Side-chain swaps in a minibinder against a GntR family regulator

The target was a GntR family transcriptional regulator from Actinomycetes: MIASGTRLGEAELASRLSVSRTPIREALSRLAAEGLVELQPNRGARVATWSTDELREIFELRLRLEPYAVRQAVPKLGAGELAELDELAEAMLRIGRPGRHQDLTAIVDLNRRFHGLFIEAAGAAPLAAALRGVTHAAVVHQNFHDYAPDALLRSLNHHVEMVAAARAGDGDWAEAIMRAHLYNARATMIGVTA

The starting design was a 93-residue minibinder: NELADLQAELAGMSLADQIEEGERRLRPAKDRARDAQREHAKTGSQEALQQLTDAVIEAVVLIVFLDAVIAQYEAENGLHGKVEDAFNRRFFQ

Here is the predicted structure of the unmutated complex.
């Protein structure tokens, strides 16, 4: 189902705030990259809305594509990429744990880069394009503040285990962990149907 | 207007403090928008849609404010783009 969000006209916002249209367009573009608005050609923007059914469909696509991309990536990851994956997984684990260093908003960019390294290493431009589209759409509904503490910890440890599998050259292992990781995220974002 | 009100409210602060305060407000505004998105996905309610719209407009005001203050701070300190680039990388890419 396609839900219609409230319209955010560039000219209207510019007039309302007594600024030119350029800073408005830039602000809307930045928020669109985060999935909070949807840009519309020649029509400005609207707030971004999603149905639960659409989010479920997004996870169905991720479950079919993303674990496969991880499996394909593992034999193609070089030492530099493995080192970066390690750093990202450890950084997310450090700032995700409860305590004064917790910064769940900062995890979003680290998470995007972690997943992106696997997707790009898989080496198939159509697969990467499809996953960037699907992953971008899902970012809107992902909020690490919504994870229960145990689900959050599982998510963080999945990153570490995926890297361990990648270092072992075991694409089947990495694929299995990515699939479990996506099931954990789905349960948080949509719930498990009774 | 909301931008002018924000500028007046924070005018007594240094530019560095205005940047810090704007950043401090931007995160919760975006979080409220995300919370409203999830509520609207569950219920379809007009109240959730209005909350989302209000939070997004607040975020727009804060980003426009921050861009202006950062540009002024950089001009006064000869930092041409360095502060804005760090902010953008942290929050938008």

The site combined a nonpolar stretch of the target, including Leu17, Ala27, Leu31, Leu36 and Val47, with charged residues such as Arg30, Glu34 and Asp146. The binder's third helix covered much of the nonpolar surface, while its second and fourth helices supplied many of the polar contacts. All structures and outcomes here were computed rather than measured, and real binding may differ. Each trial made one swap in the incumbent, the best design so far.

Trial 1. Swapping glutamate 84 to glutamine gave a design predicted to be equivalent to the incumbent. On the fourth helix, the glutamate had formed a salt bridge with target Arg30, which the neutral glutamine only grazed. That charge pair appeared dispensable, but removing it brought no advantage, so the starting design stayed.

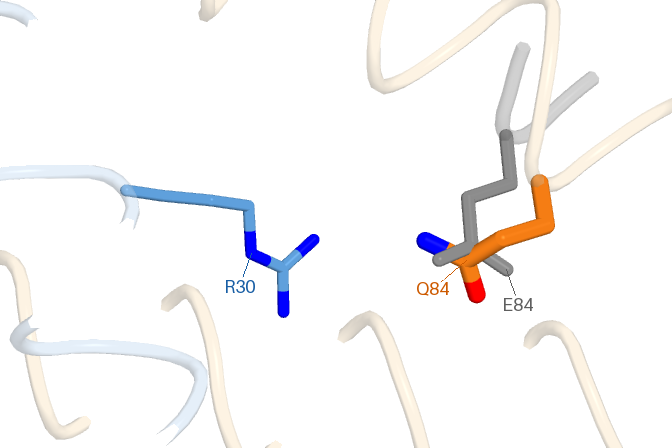
Glutamate 84 to glutamine, with the old side chain in gray, the new one in orange and target Arg30 in blue. Dashes in these pictures mark polar contacts in a single prediction; the discussion ignores those that don't recur across predictions.

Trial 2. For arginine 34 to lysine, the predicted change in binding was negligible. This second-helix position traded its salt bridge with target Glu34 for a hydrogen bond to that residue's backbone and contact with target Leu36. Either flexible, positive side chain seemed to serve, and arginine remained.

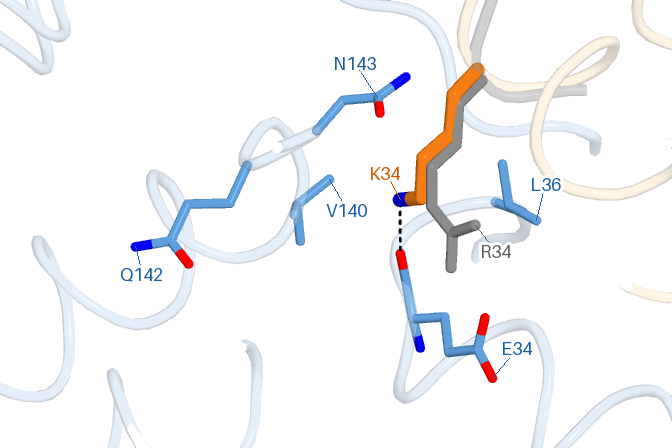
Arginine 34 to lysine, near target Glu34 and Leu36.

Trial 3. Swapping arginine 34 to tyrosine was expected to improve binding, and this design became the incumbent. A hydrogen bond to target Glu34 replaced the salt bridge, and the ring settled against target Leu36, Ala137, Ala138 and His141. An aromatic ring offers a broad, rigid face, which probably suited this largely nonpolar patch. Elsewhere, binder Arg27 gained a salt bridge with target Asp109, while binder Ala41 lost its contacts.

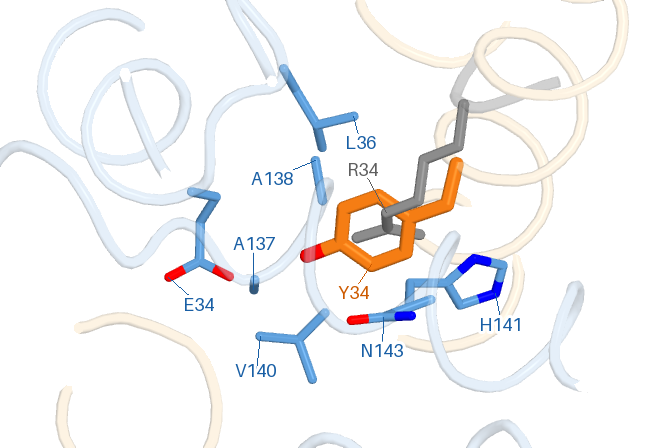
Arginine 34 to tyrosine, with target Glu34, Leu36, Ala137, Ala138 and His141.

Trial 4. Against the incumbent, valine 64 to lysine was predicted to be about equal and was set aside. The lysine, on the third helix, kept the valine's contact with target Pro23 and added a hydrogen bond to its backbone. It also brought positive charge near target Arg30, so the gain and the repulsion may have cancelled.

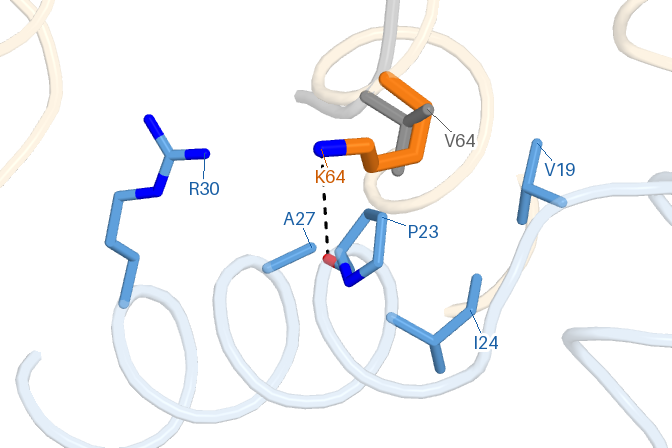
Valine 64 to lysine, near target Pro23, Ala27 and Arg30.

Trial 5. Glutamine 93 to valine produced essentially no change in computed binding and was not kept. This last residue of the binder still touched target Arg112 and still bonded through its backbone to target Glu34. It exchanged a hydrogen bond to the backbone of target Thr135 for contact with target Ala33, apparently an even trade.

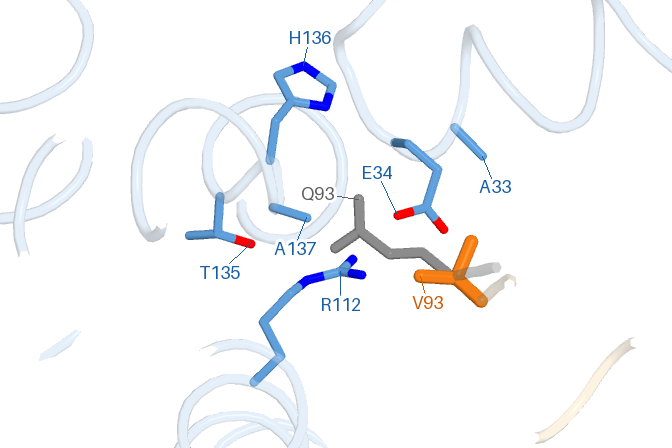
Glutamine 93 to valine, with target Ala33, Glu34, Arg112 and Thr135.

Trial 6. Swapping asparagine 88 to glutamate was expected to weaken binding, so the incumbent stood. From the fourth helix, the asparagine had hydrogen-bonded to target Arg30. Although glutamate can pair with arginine, it found no stable partner here. The binder also shifted on the target, and binder Arg27 lost its salt bridge with target Asp109, so the cost may have extended beyond the swapped position.

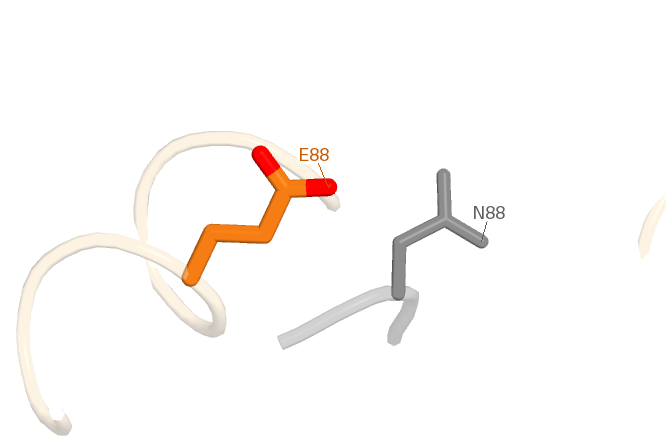
Asparagine 88 to glutamate, with the old binder laid onto the new pose and no target residue near enough to draw.

Trial 7. Valine 56 to isoleucine was modelled as level with the incumbent and was not adopted. The larger side chain on the third helix kept its contact with target Val47 and also reached target Leu36 and Val37. Touching more of the nonpolar surface was evidently not enough in itself.

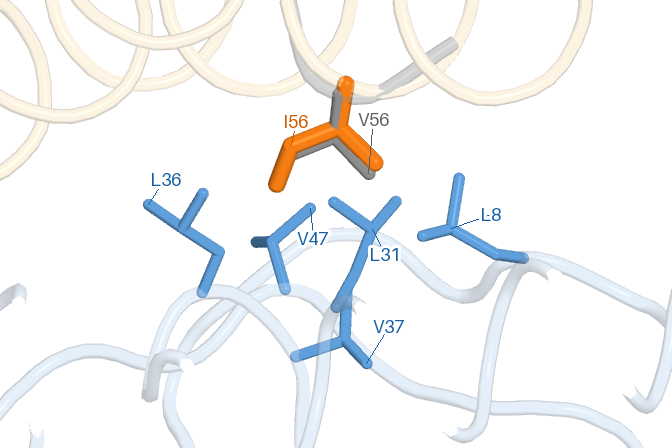
Valine 56 to isoleucine, beside target Leu36, Val37 and Val47.

Trial 8. For tyrosine 34 to phenylalanine, predicted binding showed no real change. Removing the hydroxyl removed the hydrogen bond to target Glu34, while the ring still lay against target Leu36, Ala137, Ala138 and His141. This comparison suggested that the ring accounted for the earlier gain. Tyrosine was retained.

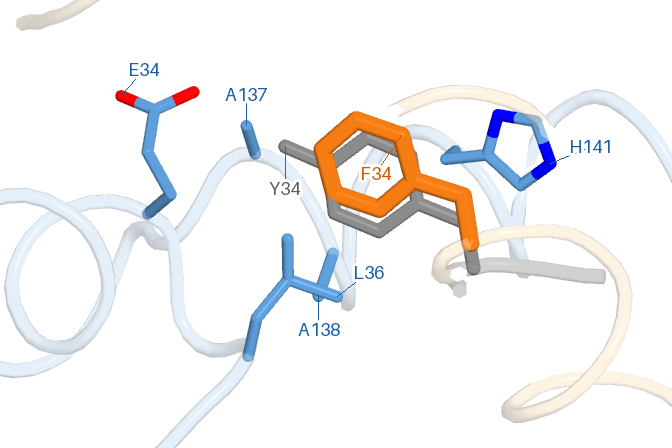
Tyrosine 34 to phenylalanine, with target Glu34, Leu36, Ala137, Ala138 and His141.

Trial 9. Swapping glutamine 37 to isoleucine was expected to leave binding as it was, and the incumbent stayed. On the second helix, the glutamine had hydrogen-bonded to the target backbone at Gly35 and Ala48 and touched target Trp50. Isoleucine instead rested on target Leu36, and this nonpolar contact may have offset the lost bonds.

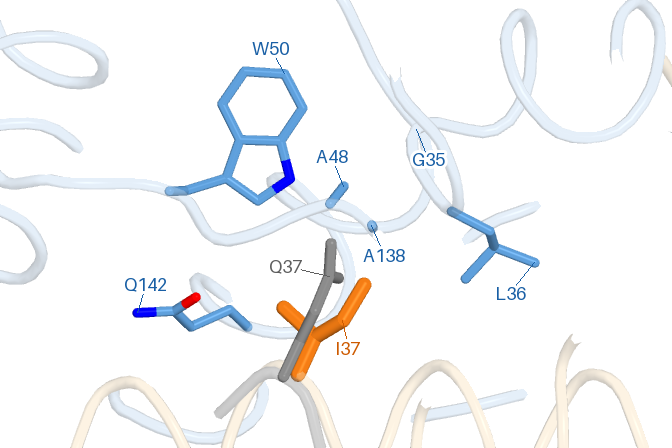
Glutamine 37 to isoleucine, near target Gly35, Leu36, Ala48 and Trp50.

Trial 10. Glutamine 93 to methionine was predicted to match the incumbent and was not kept. The terminal residue gave up its hydrogen bonds and only brushed target Glu34 and Arg112, while binder Lys42 gained a salt bridge with target Asp146. Either the contacts at the chain's end mattered little, or the new charge pair made up for them.

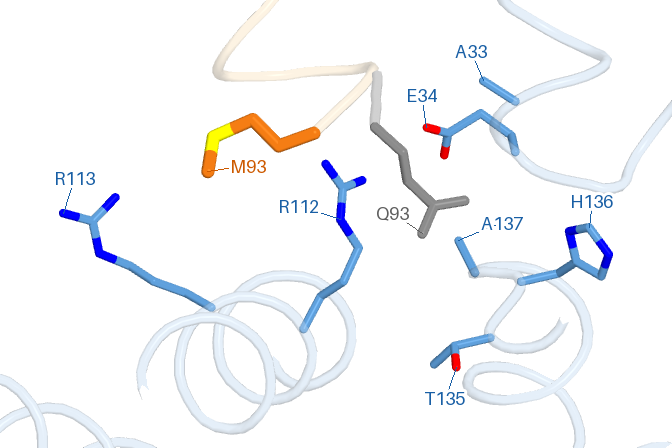
Glutamine 93 to methionine, near target Glu34, Arg112 and Thr135.

Trial 11. Leucine 52 to phenylalanine increased predicted binding and was carried forward in the new incumbent. From the third helix, leucine had reached only target Val47, whereas the ring spanned target Leu36, Val37 and Val47. Fuller coverage of this hydrophobic patch probably helped. Other contacts also rearranged: binder Arg38 met target His141, and binder Ala59 parted from target Leu31.

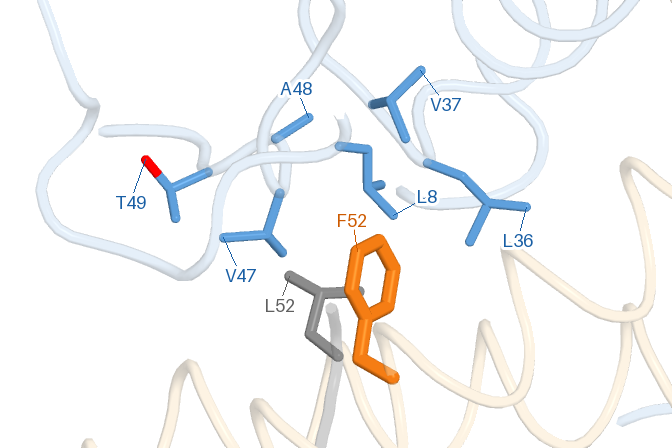
Leucine 52 to phenylalanine, beside target Leu36, Val37 and Val47.

Trial 12. Swapping lysine 30 to tyrosine was expected to weaken binding greatly and was rejected. The lysine, on the second helix, had formed a salt bridge with target Glu34, despite lying near the positive target Arg112. Tyrosine leaned on target Leu31 instead, and binder Tyr34 also lost its hydrogen bond to target Glu34. Depriving that acidic side chain of partners was a likely cause, though the ring's bulk may have contributed.

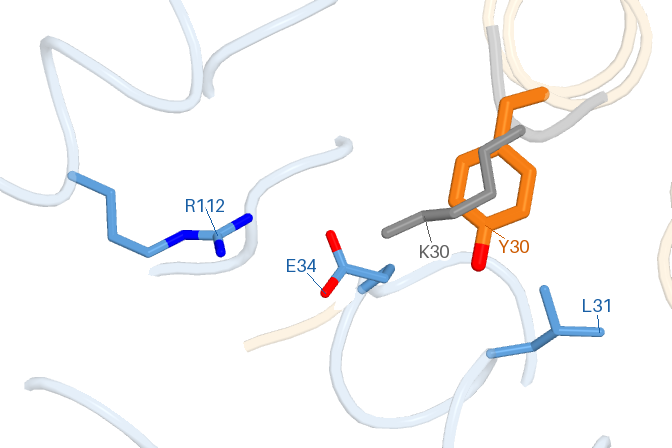
Lysine 30 to tyrosine, with target Leu31, Glu34 and Arg112.

Trial 13. Phenylalanine 91 to methionine was predicted to be worse than the incumbent and was dropped. This fourth-helix position only skimmed the target with either side chain, so its own contacts did not explain the result. Binder Asp35 and Arg38 lost contacts with target Thr105 and His141, respectively, which suggested an indirect effect.

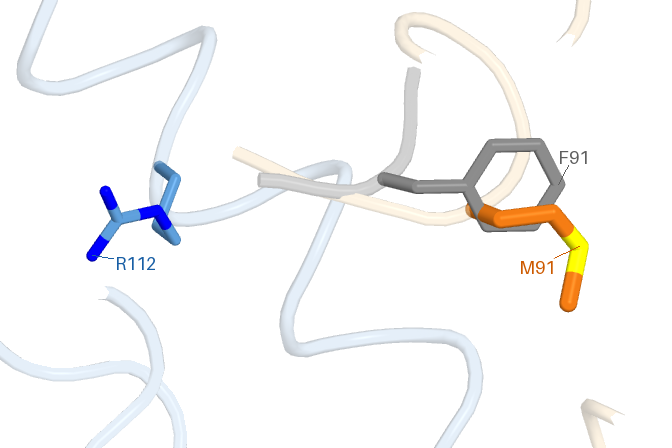
Phenylalanine 91 to methionine, near target Arg112.

Trial 14. Glutamine 93 to phenylalanine made no appreciable change to computed binding, so glutamine remained. The ring lay against target Arg112, Thr135 and Ala137, and the backbone bond to target Glu34 survived. The hydrogen bond to target Thr135 was lost, as was the one between binder Asn88 and target Arg30. With valine and methionine also neutral, this position seemed to have little preference.

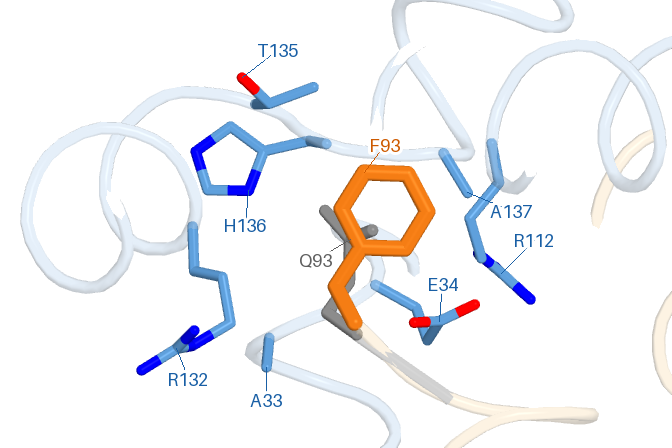
Glutamine 93 to phenylalanine, with target Glu34, Arg112, Thr135 and Ala137.

Trial 15. Swapping valine 60 to alanine was expected to weaken binding, and the incumbent stood. From the third helix, valine had rested on target Ala27, while the shorter alanine scarcely reached it or target Leu31. Trimming the side chain probably loosened the nonpolar fit, and new contacts made by its neighbours on the helix apparently did not compensate.

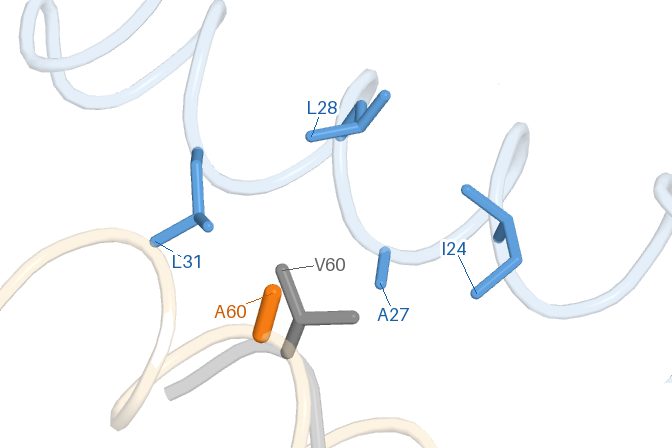
Valine 60 to alanine, near target Ile24, Ala27, Leu28 and Leu31.

Trial 16. Glutamine 37 to arginine was predicted to be better than the incumbent, and this design took its place. Arginine gave up the hydrogen bonds to the target backbone at Gly35 and Leu36, but kept the one at Ala48 and still lay against Leu36. It also touched target Ala138 and hydrogen-bonded to target Gln142. Its length and polar tip probably helped by linking two parts of the target, where isoleucine had reached only Leu36.

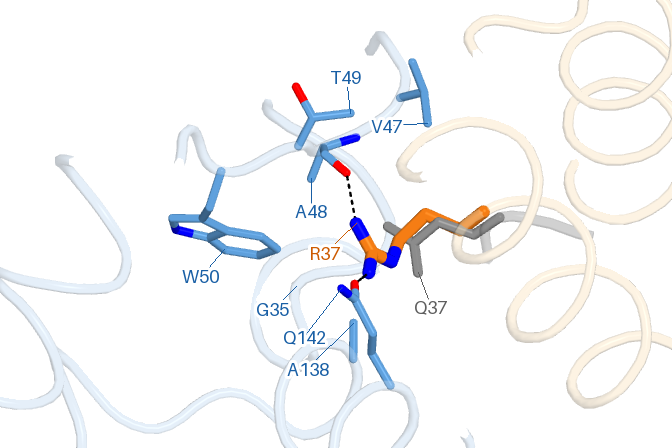
Glutamine 37 to arginine, with target Gly35, Ala48, Ala138 and Gln142.

Trial 17. Phenylalanine 52 to leucine decreased predicted binding, so phenylalanine stayed. The restored leucine touched target Val47 but no longer Leu36 or Val37, and binder Arg37 lost its contacts with target Leu36 and Ala48. The ring thus still appeared to matter alongside arginine, and may have helped hold it in position.

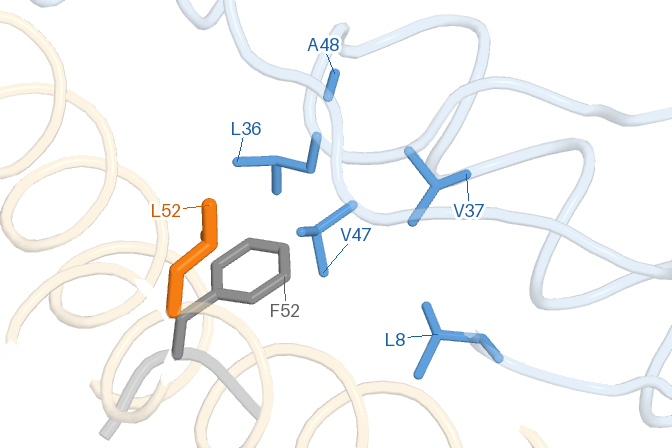
Phenylalanine 52 to leucine, beside target Leu36, Val37, Val47 and Ala48.

The best design overall came from trial 16 and carried three swaps: arginine 34 to tyrosine, leucine 52 to phenylalanine and glutamine 37 to arginine. It was predicted to be far better than the start, and its interface was modelled with confidence.

Its sequence was: NELADLQAELAGMSLADQIEEGERRLRPAKDRAYDARREHAKTGSQEALQQFTDAVIEAVVLIVFLDAVIAQYEAENGLHGKVEDAFNRRFFQ

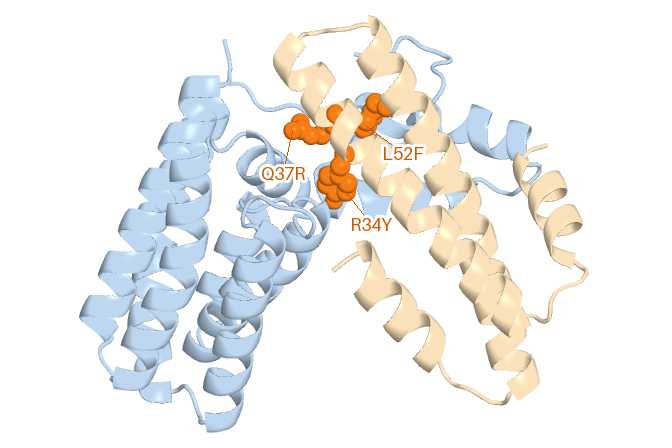
The final complex, with the target in pale blue, the binder in pale orange and the side chains that differ from the start as orange spheres.

For this target, the predictions favored three binder side chains gathered around target Leu36. Position 34 did best with an aromatic ring, tyrosine or phenylalanine, extending to target Ala137, Ala138 and His141. Position 52 did best with phenylalanine covering target Val37 and Val47, and position 37 with arginine bridging target Ala48 and Gln142. The predictions also favored keeping binder Lys30 paired with target Glu34, binder Val60 against target Ala27, the neutral binder Asn88 beside target Arg30, and binder Phe91, although its role was unclear. Binder positions 56, 64, 84 and 93 tolerated the swaps tried without gaining from them. By the same predictions, the choices to avoid were glutamate at 88, methionine at 91, leucine at 52, alanine at 60 and, above all, tyrosine in place of the positive charge at 30.